Biochemist: A phenylalanine stands out on a loop of our target, a universal stress protein, beside a strand and a helix where a nanobody is modelled to sit.

The target sequence is: MHRESTEAQPKSLFRHLLLPIDGSDLSLRAFSMGLELAKTFDAKVLALHVVPPFNSFAYMTELLAATELSFSQQAVQTASRYLDEAKALAKAAQVPCECHYAFGERPHQAILDAVNEHHCDLIVMATHGWHGLNRLMLGSETQKVLLQSKIPVLVCR

The starting binder is: QLQLVESGGGLVQAGGSLRLSCTASGFTSLMGWFRQGPGKEREFVASIGSPVGITYYADSVKGRFTISRDNAKNTLYLQMNSLKSEDTAVYYCAASKLISSDSVRDQDGYYYWGKGTRVTVSS

Folding the sequences together gives this model.
């Protein structure tokens, strides 16, 4: 069934990496770094896309219920596209990858929830999201993850 | 910890209707219903994503059951119409804070479960 060893094997430093993605070039580079780390540690990865809340573009929240349904369907299609790309990269790297998405008003909380649900032991994420900040500032969601995470976080520039 | 509480089960005649409810103690991205009939394995019934999301139905209930949710109340509903004796089961509310792209119909994609509510359809 499995090989038995008479010597204790050292534990891998990391065994299950959480890799958030948002479709930006920076998040893709962070994801690729995460895959290289997973290869190094013989670890598996969870690719996670957090769909931003409909009202995160807040200014014109008077848009109709039909618009909200259309937005939700488009958001799921966008998430599927990003996660299909992530899965393809992971397959090419021969890294086991599960792909998930979440709806959430607070993307940092979805990331932390994923850590707890899936028992991740490292988060690898970009300094900021879709719209670049100046290169000396962290994105607000990355800052919140850093402040609240109980596991190591690797932030990629 | 997220808690799920079902209600609305009971005895109903074949051809009748019943509405199940499930209240979640917090936000979820995916909620659904599974059921387990006597001597059978738990099977998928329906699911819905948040906020106003895509619905999925088992073929055996499509057209007869309608899943919906009220995000303000964190409450999931299952309207069951044209009930048949084979719908007799314990119905479980299930949820996840994440949605697996491959397993919205699979119980392994759901991480929080209610205790279940019994539905009996008499002939």
């Amino acid at each position: 069934m499995h090989r038995e060893s008479t010597e204790a094997q050292p534990k891998s430093l990391f065994r299950h990496l959480l890799l958030p993605i948002d479709g930006s070039d920076l998040s893709l580079r962070a994801f690729s770094m995460g895959l290289e780390l997973a290869k190094t540690f013989d670890a598996k990865v969870l690719a996670l896309h957090v769909v931003p809340p409909f009202n995160s573009f807040a200014y014109m929240t008077e848009l109709l219920a039909a618009t909200e349904l259309s937005f939700s369907q488009q958001a799921v299609q966008t998430a599927s596209r990003y996660l299909d790309e992530a899965k393809a990269l992971a397959k090419a790297a021969q890294v086991p990858c599960e792909c998930h998405y979440a709806f959430g008003e607070r993307p940092h909380q979805a990331i932390l929830d994923a850590v707890n649900e899936h028992h991740c032991d490292l988060i690898v994420m970009a300094t900021h999201g879709w719209h670049g900040l100046n290169r000396l500032m962290l994105g607000s969601e990355t800052q919140k993850v850093l402040l609240q995470s109980k596991i190591p976080v690797l932030v990629c520039r | 910890q997220l808690q799920l509480v079902e209600s609305g089960g009971g005895l109903v005649q074949a051809g009748g209707s019943l509405r199940l409810s499930c209240t979640a103690s917090g936000f979820t991205s995916l909620m659904g219903w599974f059921r387990q009939g006597p001597g059978k394995e738990r099977e998928f019934v329906a699911s819905i994503g948040s906020p106003v999301g895509i619905t999925y139905y088992a073929d055996s209930v499509k057209g007869r059951f309608t899943i919906s949710r009220d995000n303000a109340k964190n409450t999931l509903y299952l309207q069951m119409n044209s009930l048949k004796s084979e719908d007799t089961a314990v119905y479980y509310c299930a949820a996840s804070k994440l949605i697996s792209s491959d397993s919205v119909r699979d119980q392994d994609g759901y991480y929080y479960w209610g205790k279940g509510t019994r539905v009996t359809v008499s002939s």

Structural biologist: Every structure and outcome here is computed, and none rests on a binding measurement. Numbering runs sequentially along each chain, without an antibody scheme.

Biochemist: Take Leu98Tyr+Ile99Tyr+Asp106Asn. Binder Leu98 nestles among target Leu48, His100, Ala114 and His118. Binder Ile99 pairs backbones with target Tyr101 and touches its ring and Phe103, while binder Asp106 has no steady partner. What is the verdict?

Structural biologist: Strongly detrimental, by prediction. No reliable bound arrangement emerges. The tyrosines may crowd the interface, but this variant cannot separate the substitutions. The starting design remains the parent sequence, our best so far.

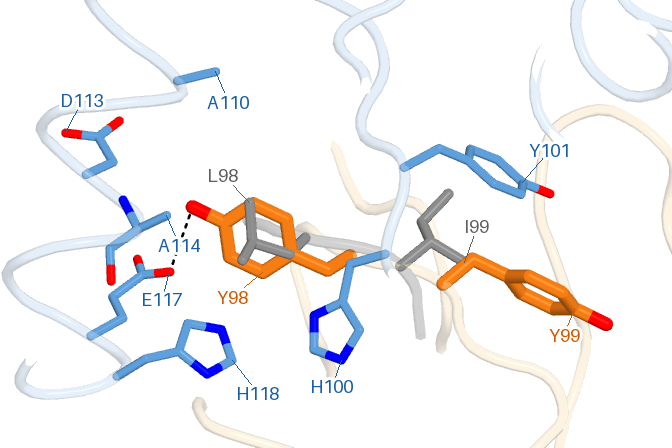
Leu98Tyr+Ile99Tyr near target His100, Tyr101 and Ala114, with old side chains gray, new ones orange and target residues blue. Dashes in these pictures mark polar contacts in a single prediction; the text goes by what most predictions agree on, which may be fewer bonds.

Biochemist: Binder Tyr111 lies against Glu117 and His118 on the target helix. Which binds more tightly, Tyr111Ser or the parent sequence?

Structural biologist: The variant is predicted to, and it becomes the parent sequence. Ser111 gives up target His118 but hydrogen-bonds to Glu117, so a small hydroxyl group probably suits that carboxylate better than a bulky ring. Elsewhere, binder Val52 gains target Val76, and binder Ile99 loses target Phe103.

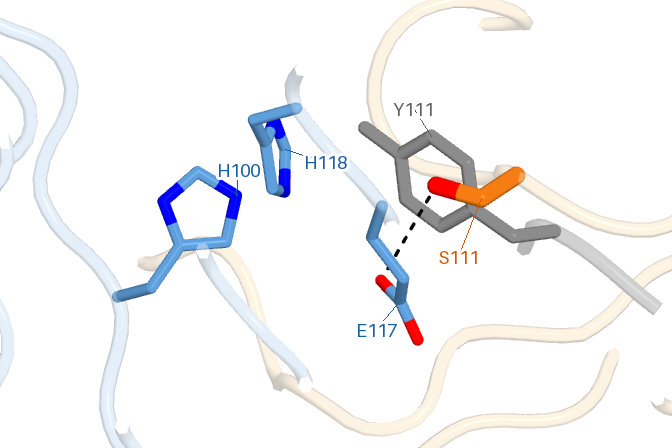
Tyr111Ser beside target Glu117 and His118.

Biochemist: Binder Leu98 now touches target Leu48, His100 and Ala114. Does Leu98Thr weaken or strengthen the association?

Structural biologist: It strengthens the modelled association and is carried forward. Threonine keeps those contacts and adds hydrogen bonds to target His100 and His118, plus one from its backbone to Glu117. This pocket between strand and helix seems to reward a compact, partly polar residue. Binder Phe27 and Ser29 also regain target Phe103, while binder Val52 shifts to target Leu69.

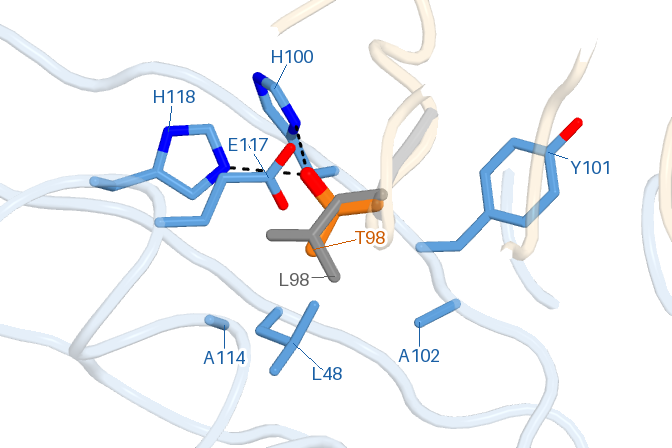
Leu98Thr among target Leu48, His100, Ala114 and His118.

Biochemist: Consider Pro51Lys, where the binder's proline rests on that loop phenylalanine, target Phe103. Does it raise, lower or preserve binding?

Structural biologist: It preserves predicted binding, so the parent sequence stays. Lysine still touches target Phe103 and forms a salt bridge with Glu105. Such a bridge may gain little when water competes for both charges.

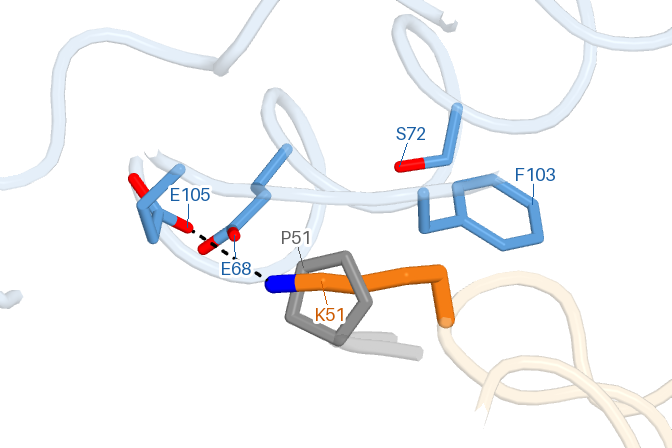
Pro51Lys near target Phe103 and Glu105.

Biochemist: Binder Ser50 grazes target Phe103, binder Ile99 contacts target Tyr101 and Phe103, and binder Ser100 meets target His100. Your verdict on Ser50Ile+Ile99Ser+Ser100Gln?

Structural biologist: Computed to be very detrimental. Ile50 remains peripheral, Gln100 adds a hydrogen bond to target His100, and Ser99 keeps its backbone pairing but loses target Phe103. Binder Thr98 also loses target Ala114. Reduced hydrophobic cover at position 99 could matter, though no single substitution can be blamed.

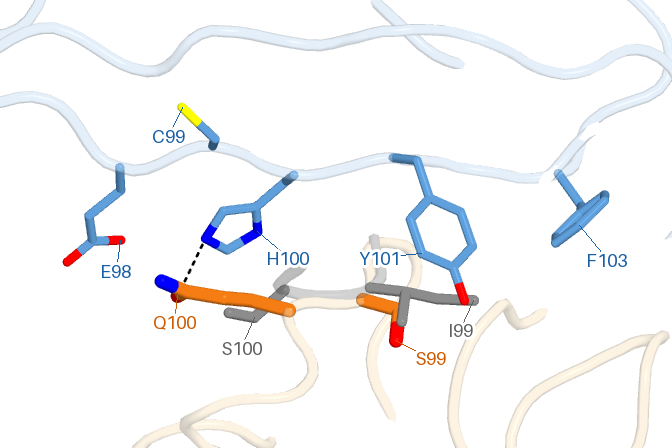
Ile99Ser+Ser100Gln along target His100, Tyr101 and Phe103.

Biochemist: Ile99Val trims that same binder side chain over target Tyr101 and Phe103. Does the variant or the parent sequence hold more tightly?

Structural biologist: Neither; the predictions look equivalent, and isoleucine stays. Valine loses target Phe103 but keeps the backbone bond and packing with Tyr101, which suggests that reaching the phenylalanine from here is dispensable.

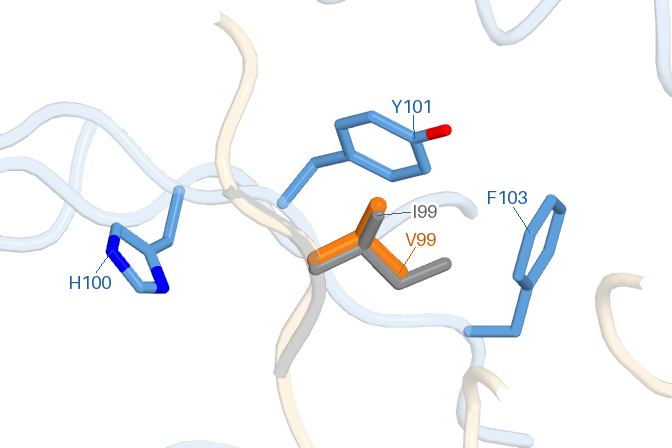
Ile99Val beside target His100, Tyr101 and Phe103.

Biochemist: Ser50Ile+Pro51Phe+Thr98Tyr changes two binder residues by target Phe103 and the threonine bonded to the target histidines. Is the association weaker or stronger?

Structural biologist: Far weaker, as modelled, and the binder has no dependable placement. Tyrosine at 98 is a suspect, since it also appears in the earlier variant that fails this way, but again it has company.

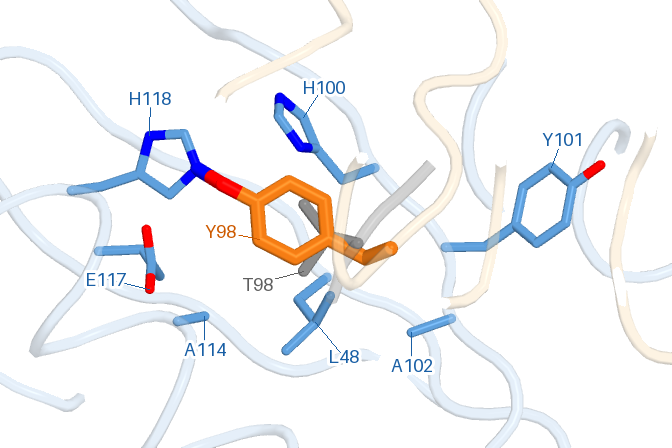
Thr98Tyr among target Leu48, His100 and His118.

Biochemist: Consider Pro51Lys+Ser101Val+Ser103Tyr. Binder Pro51 touches target Phe103, binder Ser101 hydrogen-bonds to the backbone of target Cys99 through both backbone and hydroxyl, and binder Ser103 has no lasting contact. What happens to binding?

Structural biologist: Predicted binding rises, and all three enter the parent sequence. Val101 sacrifices the hydroxyl bond but keeps the backbone pairing and adds packing against target Tyr101. Lys51 bridges to target Glu105, and binder Tyr103 only brushes target Glu98. Since the lysine alone is neutral, the valine's hydrophobic contact is a plausible contributor, though it is not isolated.

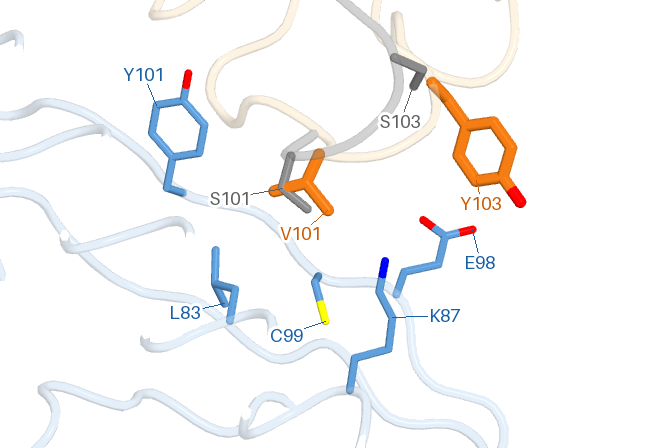
Ser101Val+Ser103Tyr near target Glu98, Cys99 and Tyr101.

Biochemist: What is the verdict on Ile99Trp, replacing the binder isoleucine that lies on target Tyr101 and Phe103?

Structural biologist: Severely detrimental in the prediction. Tryptophan keeps the same partners and backbone bond, so the contacts do not explain the drop. Its bulk may strain the fit along the strand.

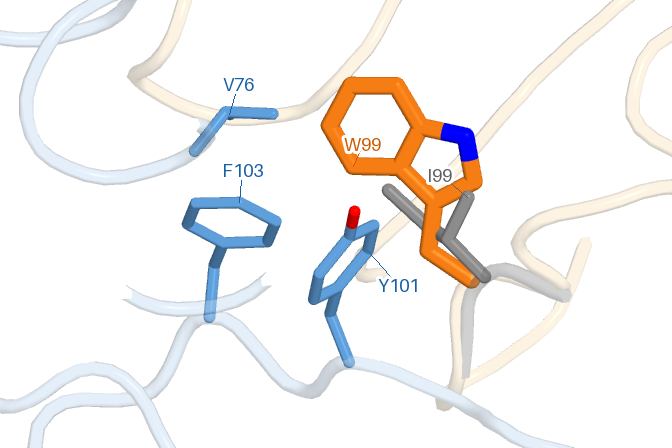
Ile99Trp near target Val76, Tyr101 and Phe103.

Biochemist: Binder Ser29 hydrogen-bonds to the backbone of target Phe103. Compare Ser29Asn with the parent sequence: which is tighter?

Structural biologist: Neither is expected to be, so serine stays. Asparagine keeps the bond and leans on target Ala102 and Phe103, but binder Phe27 and Ile99 lose that phenylalanine. Gains and losses may cancel.

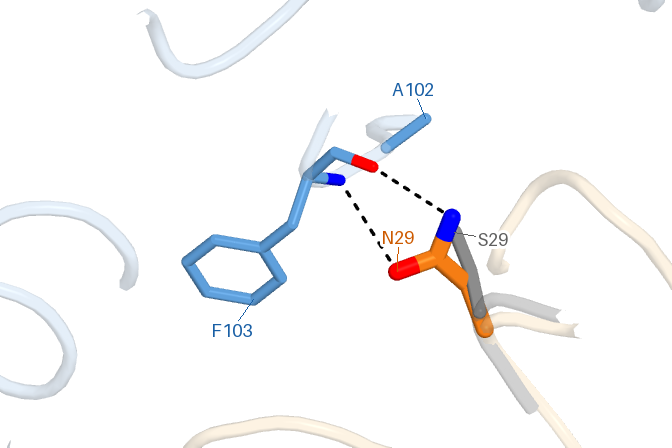
Ser29Asn beside target Ala102 and Phe103.

Biochemist: In the current parent sequence, binder Ile99 still spans target Tyr101 and Phe103. Does Ile99Val weaken or strengthen the association in this background?

Structural biologist: It does neither, by prediction, and is not adopted. Valine again holds target Tyr101 and releases Phe103. Both residues are beta-branched and hydrophobic, which probably suits this strand pairing.

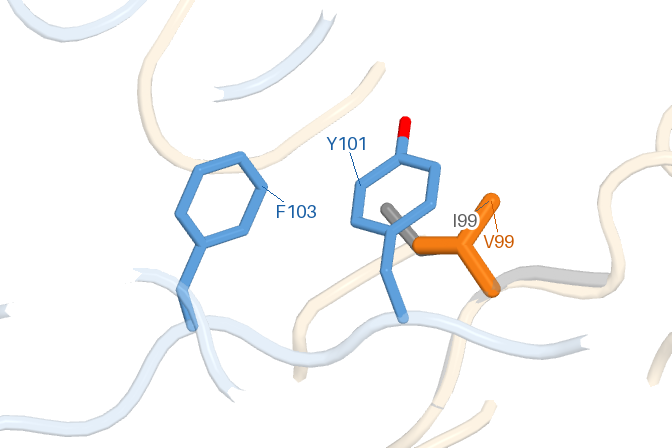
Ile99Val against target Tyr101 and Phe103.

Biochemist: Consider Lys51Asp, reversing the charge of a binder residue that touches target Phe103 and pairs with Glu105. Is binding raised, lowered or preserved?

Structural biologist: Preserved, as computed, and lysine remains. Aspartate loses the salt bridge but contacts target Ser72 and Phe103. With proline, lysine and aspartate performing alike, charge appears to matter little here.

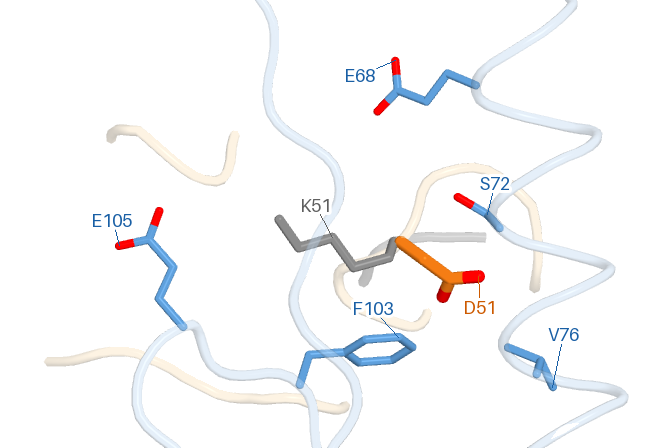
Lys51Asp near target Ser72, Phe103 and Glu105.

Biochemist: Binder Val52 touches target Ser72, Gln73 and Phe103, binder Thr98 fills the histidine pocket, and binder Ile99 pairs with target Tyr101. The verdict on Val52Tyr+Thr98Tyr+Ile99Val?

Structural biologist: Predicted to be highly detrimental, with no trustworthy complex to inspect. Ile99Val is harmless alone, so suspicion falls on the tyrosines.

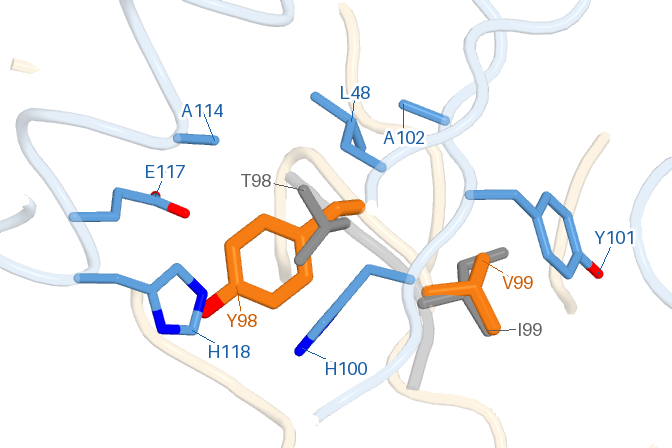
Thr98Tyr+Ile99Val near target His100, Tyr101, Phe103 and His118.

Biochemist: Thr98Tyr alone replaces the binder residue that contacts target Leu48 and Ala114 and bonds to His100, Glu117 and His118. Which binds better, variant or parent sequence?

Structural biologist: The parent sequence, by a wide predicted margin. This substitution is enough to leave the binder without a convincing docking position, probably because the ring is too large for the pocket. It could account for the other Tyr98 failures, without clearing their accompanying substitutions.

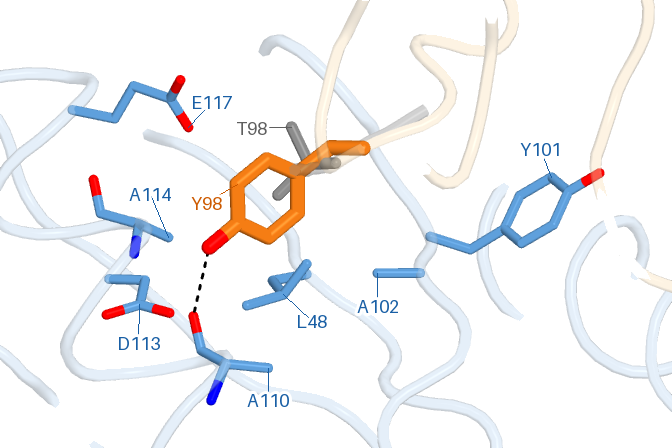
Thr98Tyr near target Leu48, Ala114 and Glu117.

Biochemist: Binder Ser100 sits against target His100. Does Ser100Gly weaken or strengthen the association?

Structural biologist: Neither, in the model, so serine is kept. Glycine makes a backbone hydrogen bond to target His100, and binder Tyr103 settles against target Glu98, while binder Thr98 loses its backbone bond to target Glu117. The serine side chain seems to contribute little.

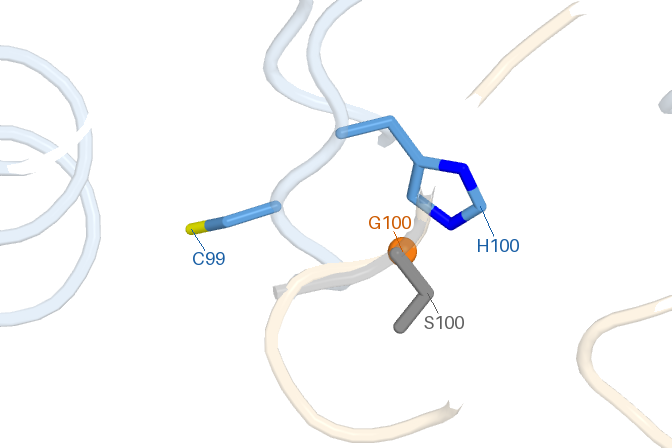
Ser100Gly beside target Cys99 and His100.

Biochemist: Consider Phe27Glu+Ser50Asp+Thr98Arg. Binder Phe27 rests on target Phe103, binder Ser50 skims it, and binder Thr98 occupies the pocket. Does binding rise, fall or hold?

Structural biologist: Predicted binding falls sharply. Arg98 keeps the pocket packing and histidine bonds and forms a salt bridge with target Glu117, but neither new acid finds a steady partner. Binder Ser29, Lys51 and Ser96 lose their polar links to target Phe103, Glu105 and Glu117, respectively. The acids may suit the aromatic loop poorly, or arginine may displace the binder; these effects cannot be separated.

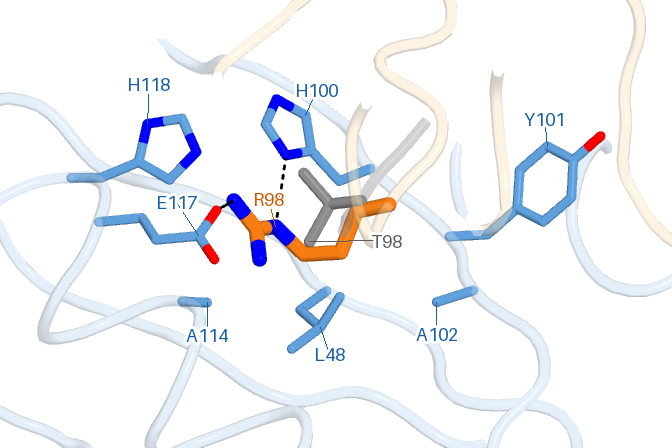
Thr98Arg among target His100, Glu117 and His118.

Biochemist: Which design comes out best overall?

Structural biologist: The one carrying Pro51Lys+Leu98Thr+Ser101Val+Ser103Tyr+Tyr111Ser. It is predicted to bind far better than the start, with a confidently modelled interface.

Its sequence is: QLQLVESGGGLVQAGGSLRLSCTASGFTSLMGWFRQGPGKEREFVASIGSKVGITYYADSVKGRFTISRDNAKNTLYLQMNSLKSEDTAVYYCAASKTISVDYVRDQDGYSYWGKGTRVTVSS

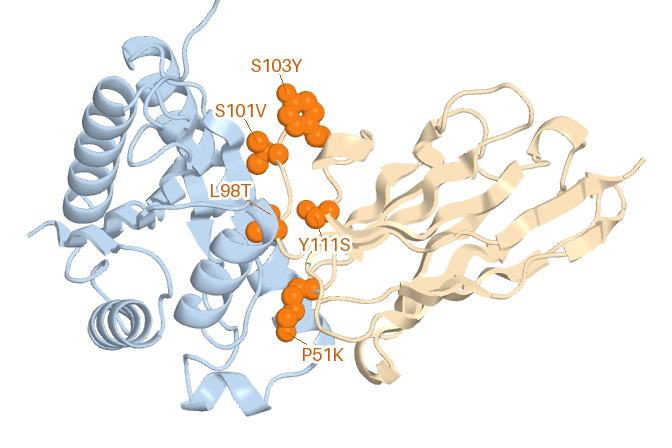
The final complex, with the target pale blue, the binder pale orange and side chains that differ from the start as orange spheres.

Biochemist: So what does this target want from a binder?

Structural biologist: The predictions favor a binder loop that pairs with the target strand at Cys99 and Tyr101, using modest branched hydrophobes: isoleucine or valine at binder 99, and possibly valine at 101. They favor threonine at binder 98, which both packs and hydrogen-bonds in the histidine pocket, and serine at 111 facing target Glu117.

Around that core, binder Phe27, Ser29 and Val52 engage target Phe103, and binder Ser96 and Tyr112 meet target Glu117. Binder Lys97 and Asp102 form salt bridges with target Asp113 and Lys87, though no variant tests them. Binder 51 tolerates either charge, 29 accepts asparagine and 100 accepts glycine.

The predictions most clearly disfavor tyrosine at binder 98 and tryptophan at 99. Less certainly, because these come only in combinations, they warn against serine at 99, arginine at 98 and acids replacing binder Phe27 and Ser50. At the center of this site, they reward a compact fit over added bulk.